User: Which surface of the target does this binder cover, and how do mutants of the binder fare there?
Target, hemerythrin from a Bacteroidales bacterium: MNLFDWNENYSVNIKSIDEDHQGMFRIINQLYDAISHGKTKGILTEIIAQLVDYTKTHFRREELFFSTTNYPDSVDHKIQHELFIEKIETLKNQFEAEGKQISVELIKFLSDWLINHILISDKKYMVHLKKYGLV
Starting binder: QTYEELLKEWEESNDRLDKMAKTMLKEGPPESNEKMLKSVLKELKKLKKAAPKIVKAAEEEDKAQ

Predicted structure:
């Protein structure tokens, strides 16, 4: 069961970035399904690992595109990436070291990230990156 | 609904989710987890409905500039 469905209107017209964003939709939907069935304990380790991989691949990809094209808002974007990493590390420690139930805080945080960063903020860089022929 | 009204509704649902999340972190899973789960799912369904509307409203504001 999906919390958020991918729509082609959400595309930033860069295949690698769109694939990364679709990966975040899948992560959120996997967590939502687990919450809906009351069975999050067995899946949180995998979800955290996927989120860590997201930060290593997607953020690196966006930051490389920003640096090679001198994107004006790159500093703000990088700050958002750093805050995401810090939040994931905090939640990972609370889950792994302290045994805390993090599922609701995690899905709340990821939902905000999806709306504000992926669907709104990342769409803004489409016009800039298109000038430099990135596809 | 305007972009600002939609964002306010999103924030209100997010605030309610935040309170439930902090309760779970502080006290652990409640004995009656079915009631808490229903409340969480209710707020998440509001976010589900709002998301495409928020994106559409944001696009409309960008076009108006």
């Amino acid at each position: 069961m999906n919390l958020f469905d991918w729509n082609e209107n959400y595309s930033v017209n860069i295949k690698s970035i769109d694939e990364d964003h679709q990966g975040m939709f899948r992560i959120i939907n996997q967590l939502y399904d687990a919450i809906s069935h009351g069975k999050t304990k067995g899946i949180l380790t995998e979800i955290i690992a996927q989120l860590v991989d997201y930060t290593k691949t997607h953020f690196r990809r966006e930051e490389l595109f920003f640096s090679t094209t001198n994107y004006p808002d790159s500093v703000d974007h990088k700050i958002q990436h750093e805050l995401f990493i810090e939040k994931i590390e905090t939640l990972k420690n609370q889950f792994e070291a302290e045994g805390k139930q993090i599922s609701v805080e995690l899905i709340k945080f990821l939902s905000d990230w999806l709306i504000n960063h992926i669907l709104i903020s990342d769409k803004k860089y489409m016009v800039h990156l298109k000038k430099y022929g990135l596809v | 609904q305007t972009y600002e009204e939609l964002l306010k509704e999103w924030e209100e649902s997010n605030d309610r989710l935040d309170k439930m999340a902090k309760t779970m972190l502080k006290e652990g899973p409640p004995e009656s987890n079915e009631k808490m789960l229903k409340s969480v799912l209710k707020e998440l369904k509001k976010l589900k409905k709002a998301a495409p509307k928020i994106v559409k409203a944001a696009e409309e504001e960008d076009k108006a500039q």

Advisor: The binder lays two helices across a mostly helical face, covering the target's N-terminal segment, the stretch from Y32 to S36, and the run from K100 to I120. All structures and binding effects here are computed estimates, untested by experiment. Each mutant is compared with the baseline, the best design so far.

User: Binder K45, in helix 2, only grazes target Y32. What does K45Y do?

Advisor: Predicted binding is essentially unchanged, so the baseline stays. The tyrosine finds no steady partner on the target, suggesting that this position contributes little.

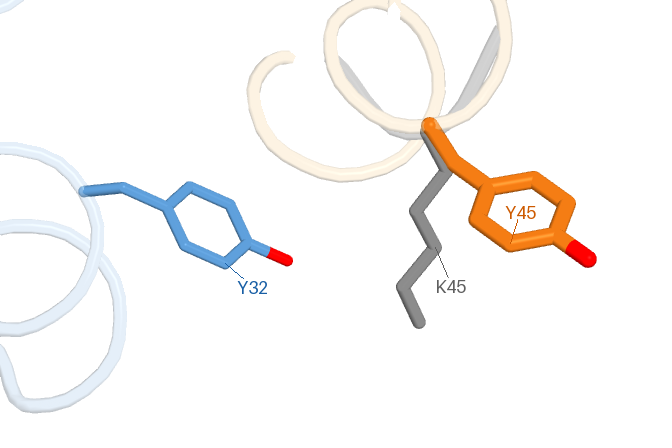
K45Y near target Y32, with the old side chain gray, the new one orange and target residues blue. These views use one predicted model apiece and draw its polar contacts as dashes; only those that persist from model to model count as bonds in the text.

User: In helix 1, A21 rests against target V104 and E105. How about A21L?

Advisor: The calculation strongly disfavors it, and alanine stays. The mutant has no reliable placement on the target. Possibly a methyl group fits where leucine would push the helix away.

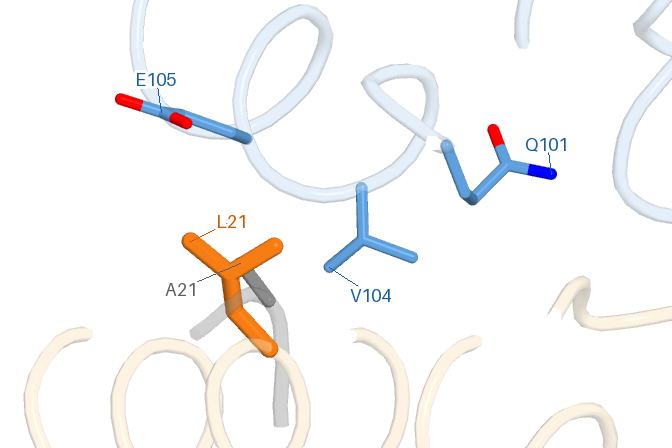
A21L with target Q101, V104 and E105.

User: What about A58Q, where the helix 2 alanine touches target I120?

Advisor: Predicted binding is weaker, so the replacement is dropped. Glutamine only brushes target L119 and I120; its polar amide probably suits these hydrophobic neighbors less well.

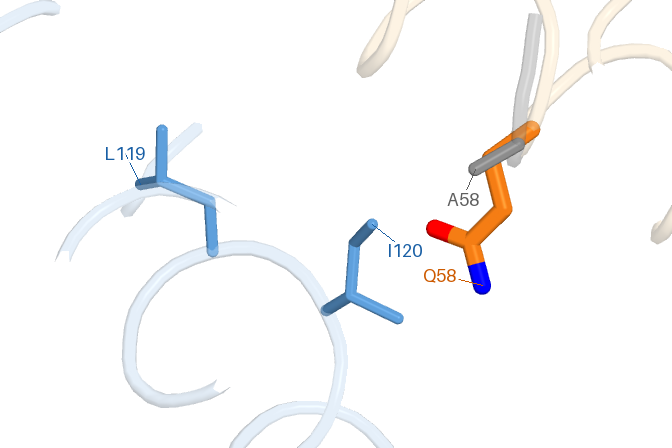
A58Q beside target L119 and I120.

User: And A21Y, at the alanine against target V104 and E105?

Advisor: It is heavily disfavored by the calculation and is not kept. Tyrosine hydrogen-bonds to target Q94 and touches E105, but loses V104, while binder M24 leaves target Q101. The new bond apparently cannot compensate for crowding a tight spot.

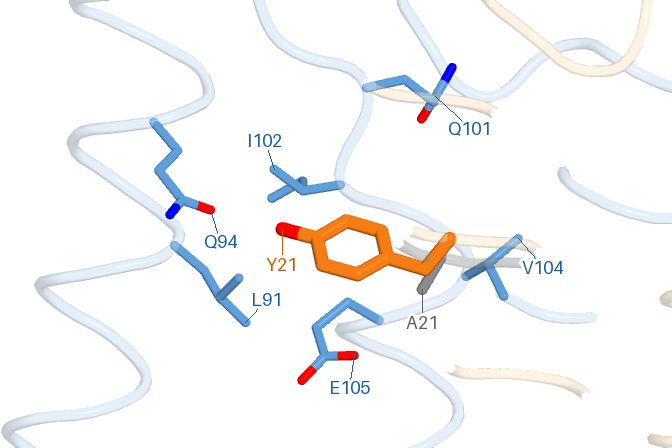
A21Y among target Q94, Q101, V104 and E105.

User: V55 in helix 2 meets target Y10 and L119. What happens with V55I?

Advisor: Valine stays, because predicted binding weakens. Isoleucine keeps the same partners and binder E31 gains contacts with target G38 and T40, but binder A58 loses target I120. The extra carbon may shift this end of the helix.

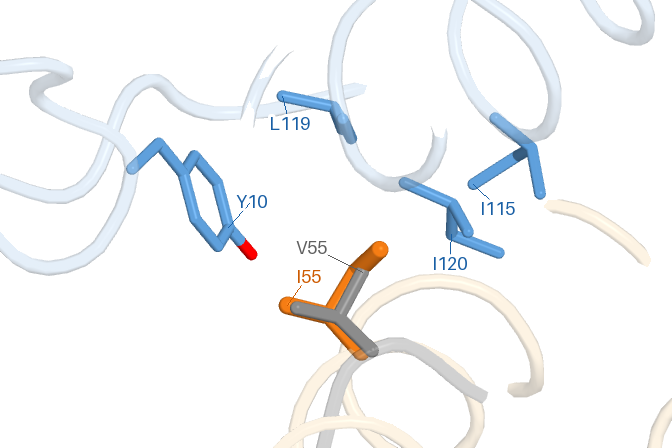
V55I with target Y10, I115, L119 and I120.

User: K48 in helix 2 hydrogen-bonds to the backbone of target N2 and L3, lies against L3 and forms a salt bridge with D5. How does K48L fare?

Advisor: Predicted binding is much weaker, and lysine remains. Leucine contacts target L3 and F4 but can make none of those polar bonds, which likely explains the drop. Binder W10 also loses target F4 and S111, and binder N14 loses target K108.

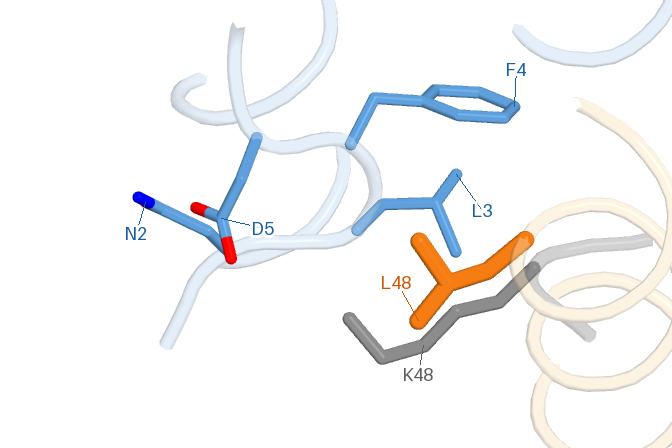
K48L beside target N2, L3, F4 and D5.

User: Helix 1's M24 leans on target Q101 and V104. What of M24N?

Advisor: The calculation is about indifferent, leaving the baseline as it is. Asparagine hardly reaches Q101, but binder P30 picks up target V104 and binder E31 meets target G38. These loop contacts may offset the loss.

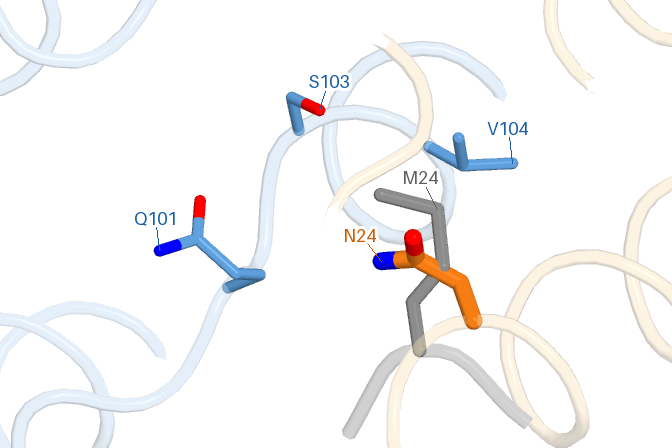
M24N near target Q101, S103 and V104.

User: Its neighbor L25 touches target K100 and I102. What does L25I do?

Advisor: This mutant is favored by the calculation and becomes the baseline. Isoleucine keeps K100 and trades I102 for target E105. Branching closer to the backbone may fit better against the carbon portions of these charged side chains.

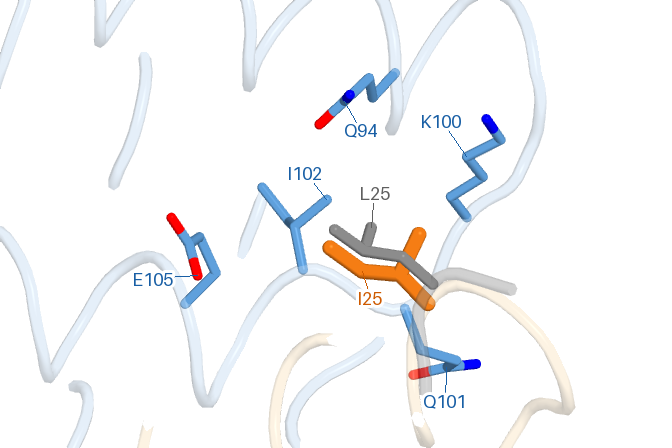
L25I among target K100, Q101, I102 and E105.

User: With I25 in place, what about A21D, at the alanine facing target V104 and E105?

Advisor: Predicted binding falls sharply, so alanine is retained. Aspartate touches both residues but puts a negative charge beside E105, and binder D18 loses its salt bridge to target K108. Repulsion probably contributes, though added size is what all three replacements here share.

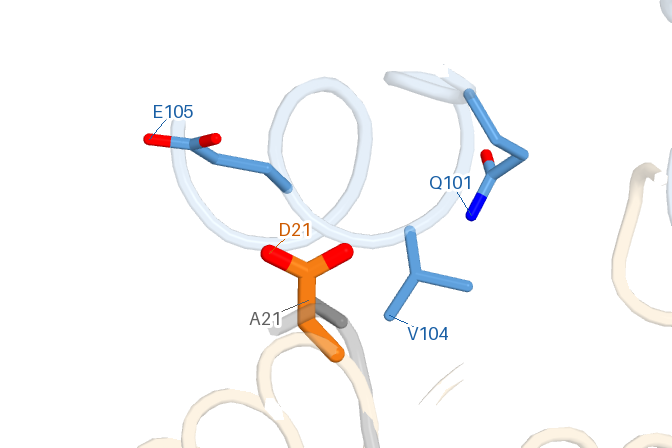
A21D with target Q101, V104 and E105.

User: L44 in helix 2 nestles among target L3, Y32 and I107. How does L44I compare?

Advisor: It is strongly disfavored by the calculation and is set aside. No dependable bound arrangement emerges. Since the two residues match in size and are both hydrophobic, this patch probably needs leucine's particular shape.

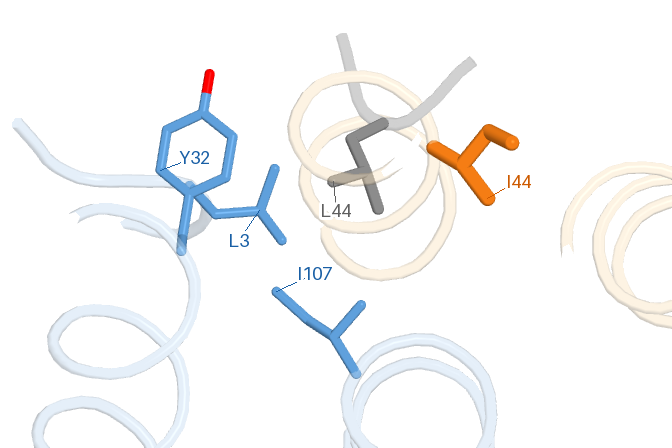
L44I overlaid on the earlier design's pose, with target L3, Y32 and I107.

User: Earlier in that helix, L37 contacts target I35. And L37A?

Advisor: The mutant has weaker predicted binding, so leucine stays. Alanine makes no lasting target contact, presumably being too short to reach I35. Farther away, binder E59 also loses its salt bridge to target K123.

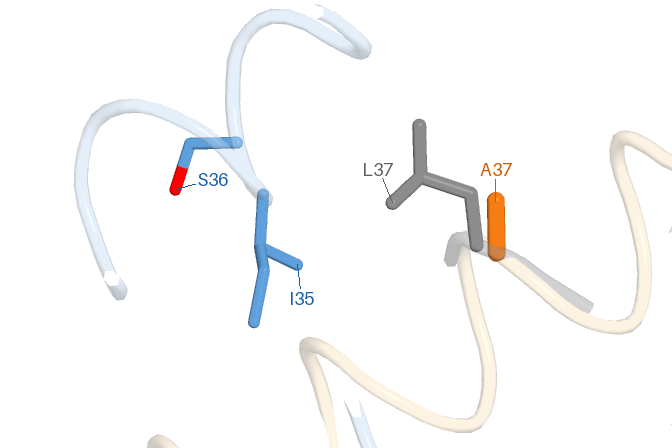
L37A near target I35 and S36.

User: What does K48M do, at the lysine bonded to target N2, L3 and D5?

Advisor: The calculation disfavors it by a wide margin, and the baseline holds. Methionine keeps only the nonpolar contact with L3, and binder W10 loses target F4. A long, flexible chain is apparently insufficient without the charged tip.

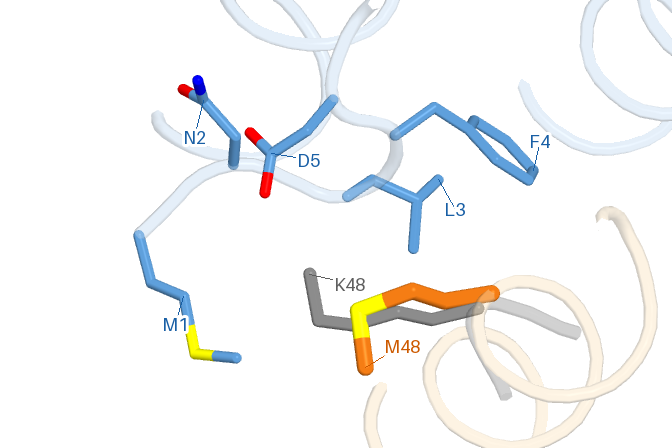
K48M with target M1, N2, L3, F4 and D5.

User: N14 in helix 1 lies against target K108 and hydrogen-bonds to D112. What about N14S?

Advisor: Predicted binding is stronger, and the baseline now carries L25I/N14S. Serine keeps the D112 bond but no longer touches K108, and binder D18 loses its salt bridge to that lysine. A compact hydrogen-bond donor may fit more easily, though the contacts alone do not explain the gain.

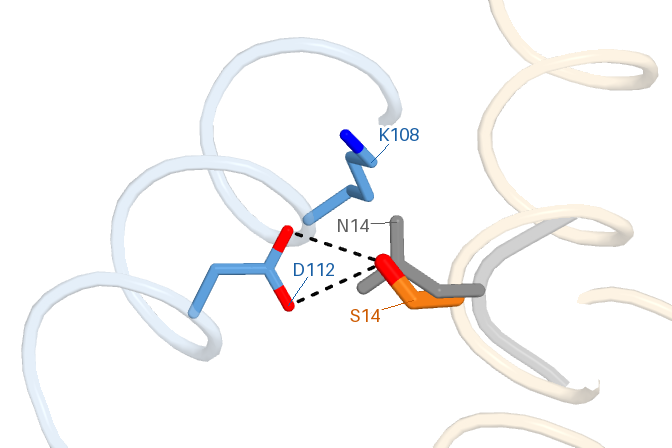
N14S beside target K108 and D112.

User: How does K48N fare, given the lysine's bonds to target N2, L3 and D5?

Advisor: It is disfavored by the calculation, less severely than leucine or methionine, and is not adopted. Asparagine touches target L3 and F4, and binder L41 gains target Y32. Although polar, it recovers none of lysine's bonds, probably for lack of reach and charge.

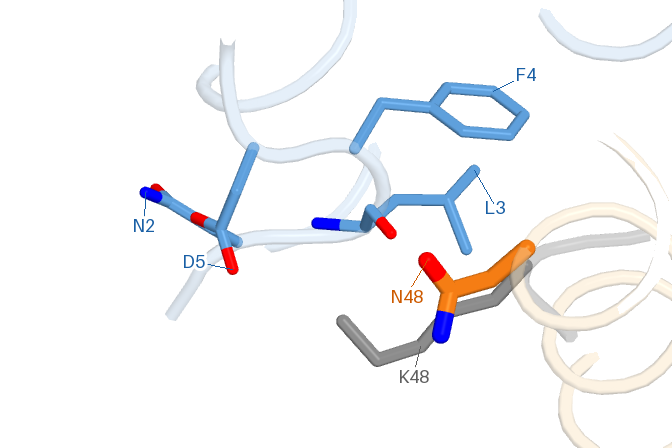
K48N with target N2, L3, F4 and D5.

User: And K48T, replacing the same link to target N2, L3 and D5?

Advisor: Weaker predicted binding leaves lysine in place. Threonine hydrogen-bonds to the L3 backbone and contacts L3 and F4, but misses N2 and D5. Every replacement here loses those two bonds, which suggests that they matter.

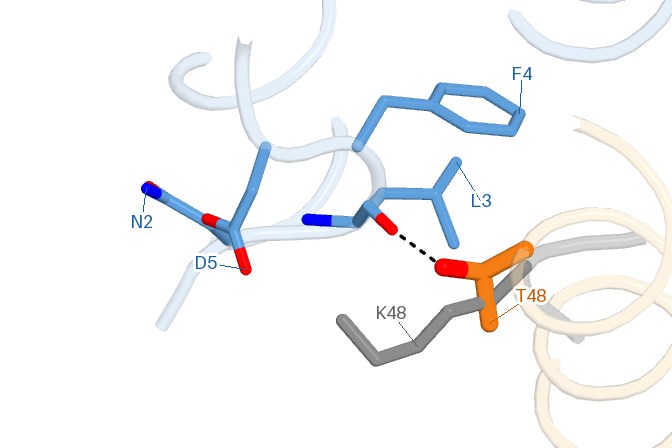
K48T near target N2, L3, F4 and D5.

User: Next door, L47 rests on target F4. What happens with L47G?

Advisor: Predicted binding stays about level, and the baseline is unchanged. Glycine only skims target L3 and F4, and the binder sits differently. That rearrangement may mask the loss, so leucine could still matter in the original pose.

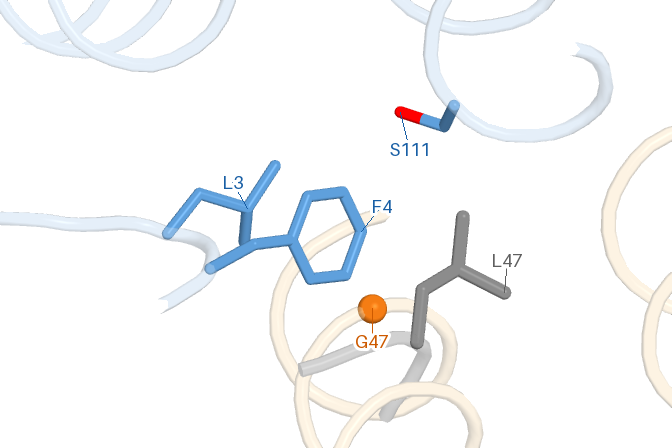
L47G with target L3, F4 and S111.

User: L17 in helix 1 touches target K108. What does L17I do?

Advisor: The calculation shows no clear preference, so leucine remains. The binder adopts a different pose, with isoleucine against target I115 and N116. The tie therefore says little about how isoleucine would fit beside K108.

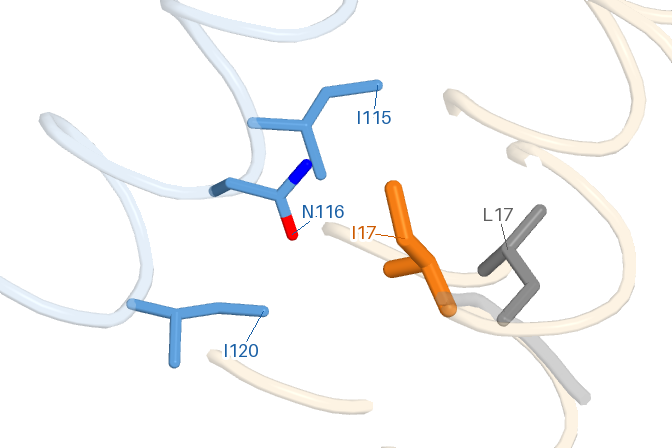
L17I with target I115, N116 and I120, the old binder overlaid on the new pose.

User: Which design is best overall?

Advisor: N14S/L25I, which has stronger predicted binding than the start and a confidently modeled interface.
Its sequence: QTYEELLKEWEESSDRLDKMAKTMIKEGPPESNEKMLKSVLKELKKLKKAAPKIVKAAEEEDKAQ

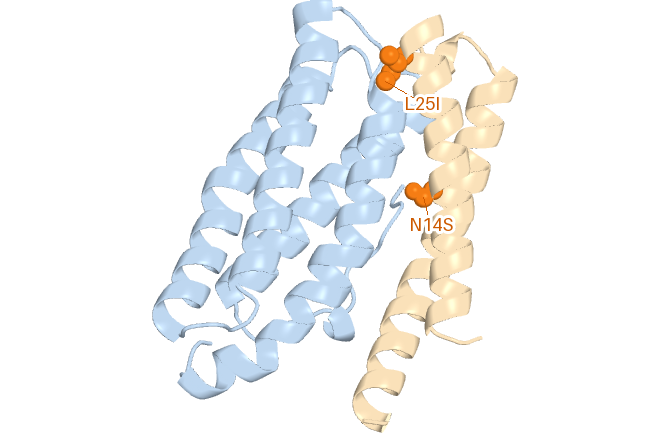
The final complex, with the target pale blue, the binder pale orange and the side chains that differ from the start as orange spheres.

User: What does this target want from a binder?

Advisor: The predictions favor closely fitted nonpolar side chains with well-placed polar bonds. On binder helix 2, they favor leucine at 44 against target L3, Y32 and I107, and lysine at 48 to reach the target's N-terminal backbone and D5. Leucine at 37 covers target I35, valine at 55 fits target Y10 and L119, and alanine is preferred to glutamine at 58.

On helix 1, they favor alanine at 21 against target V104 and E105, serine at 14 to bond with target D112, and isoleucine at 25 beside target K100. Binder W10 contacts target F4, S111, I115 and D112, but is never varied, so its importance is only inferred. Binder positions 24 and 45 tolerate the replacements tried, while the ties at 17 and 47 come with altered poses.

The calculation argues against bulk or negative charge at binder position 21, an uncharged residue at 48, trimming 37 to alanine, and isoleucine at 44 or 55. Even a conservative replacement can weaken predicted binding on this surface.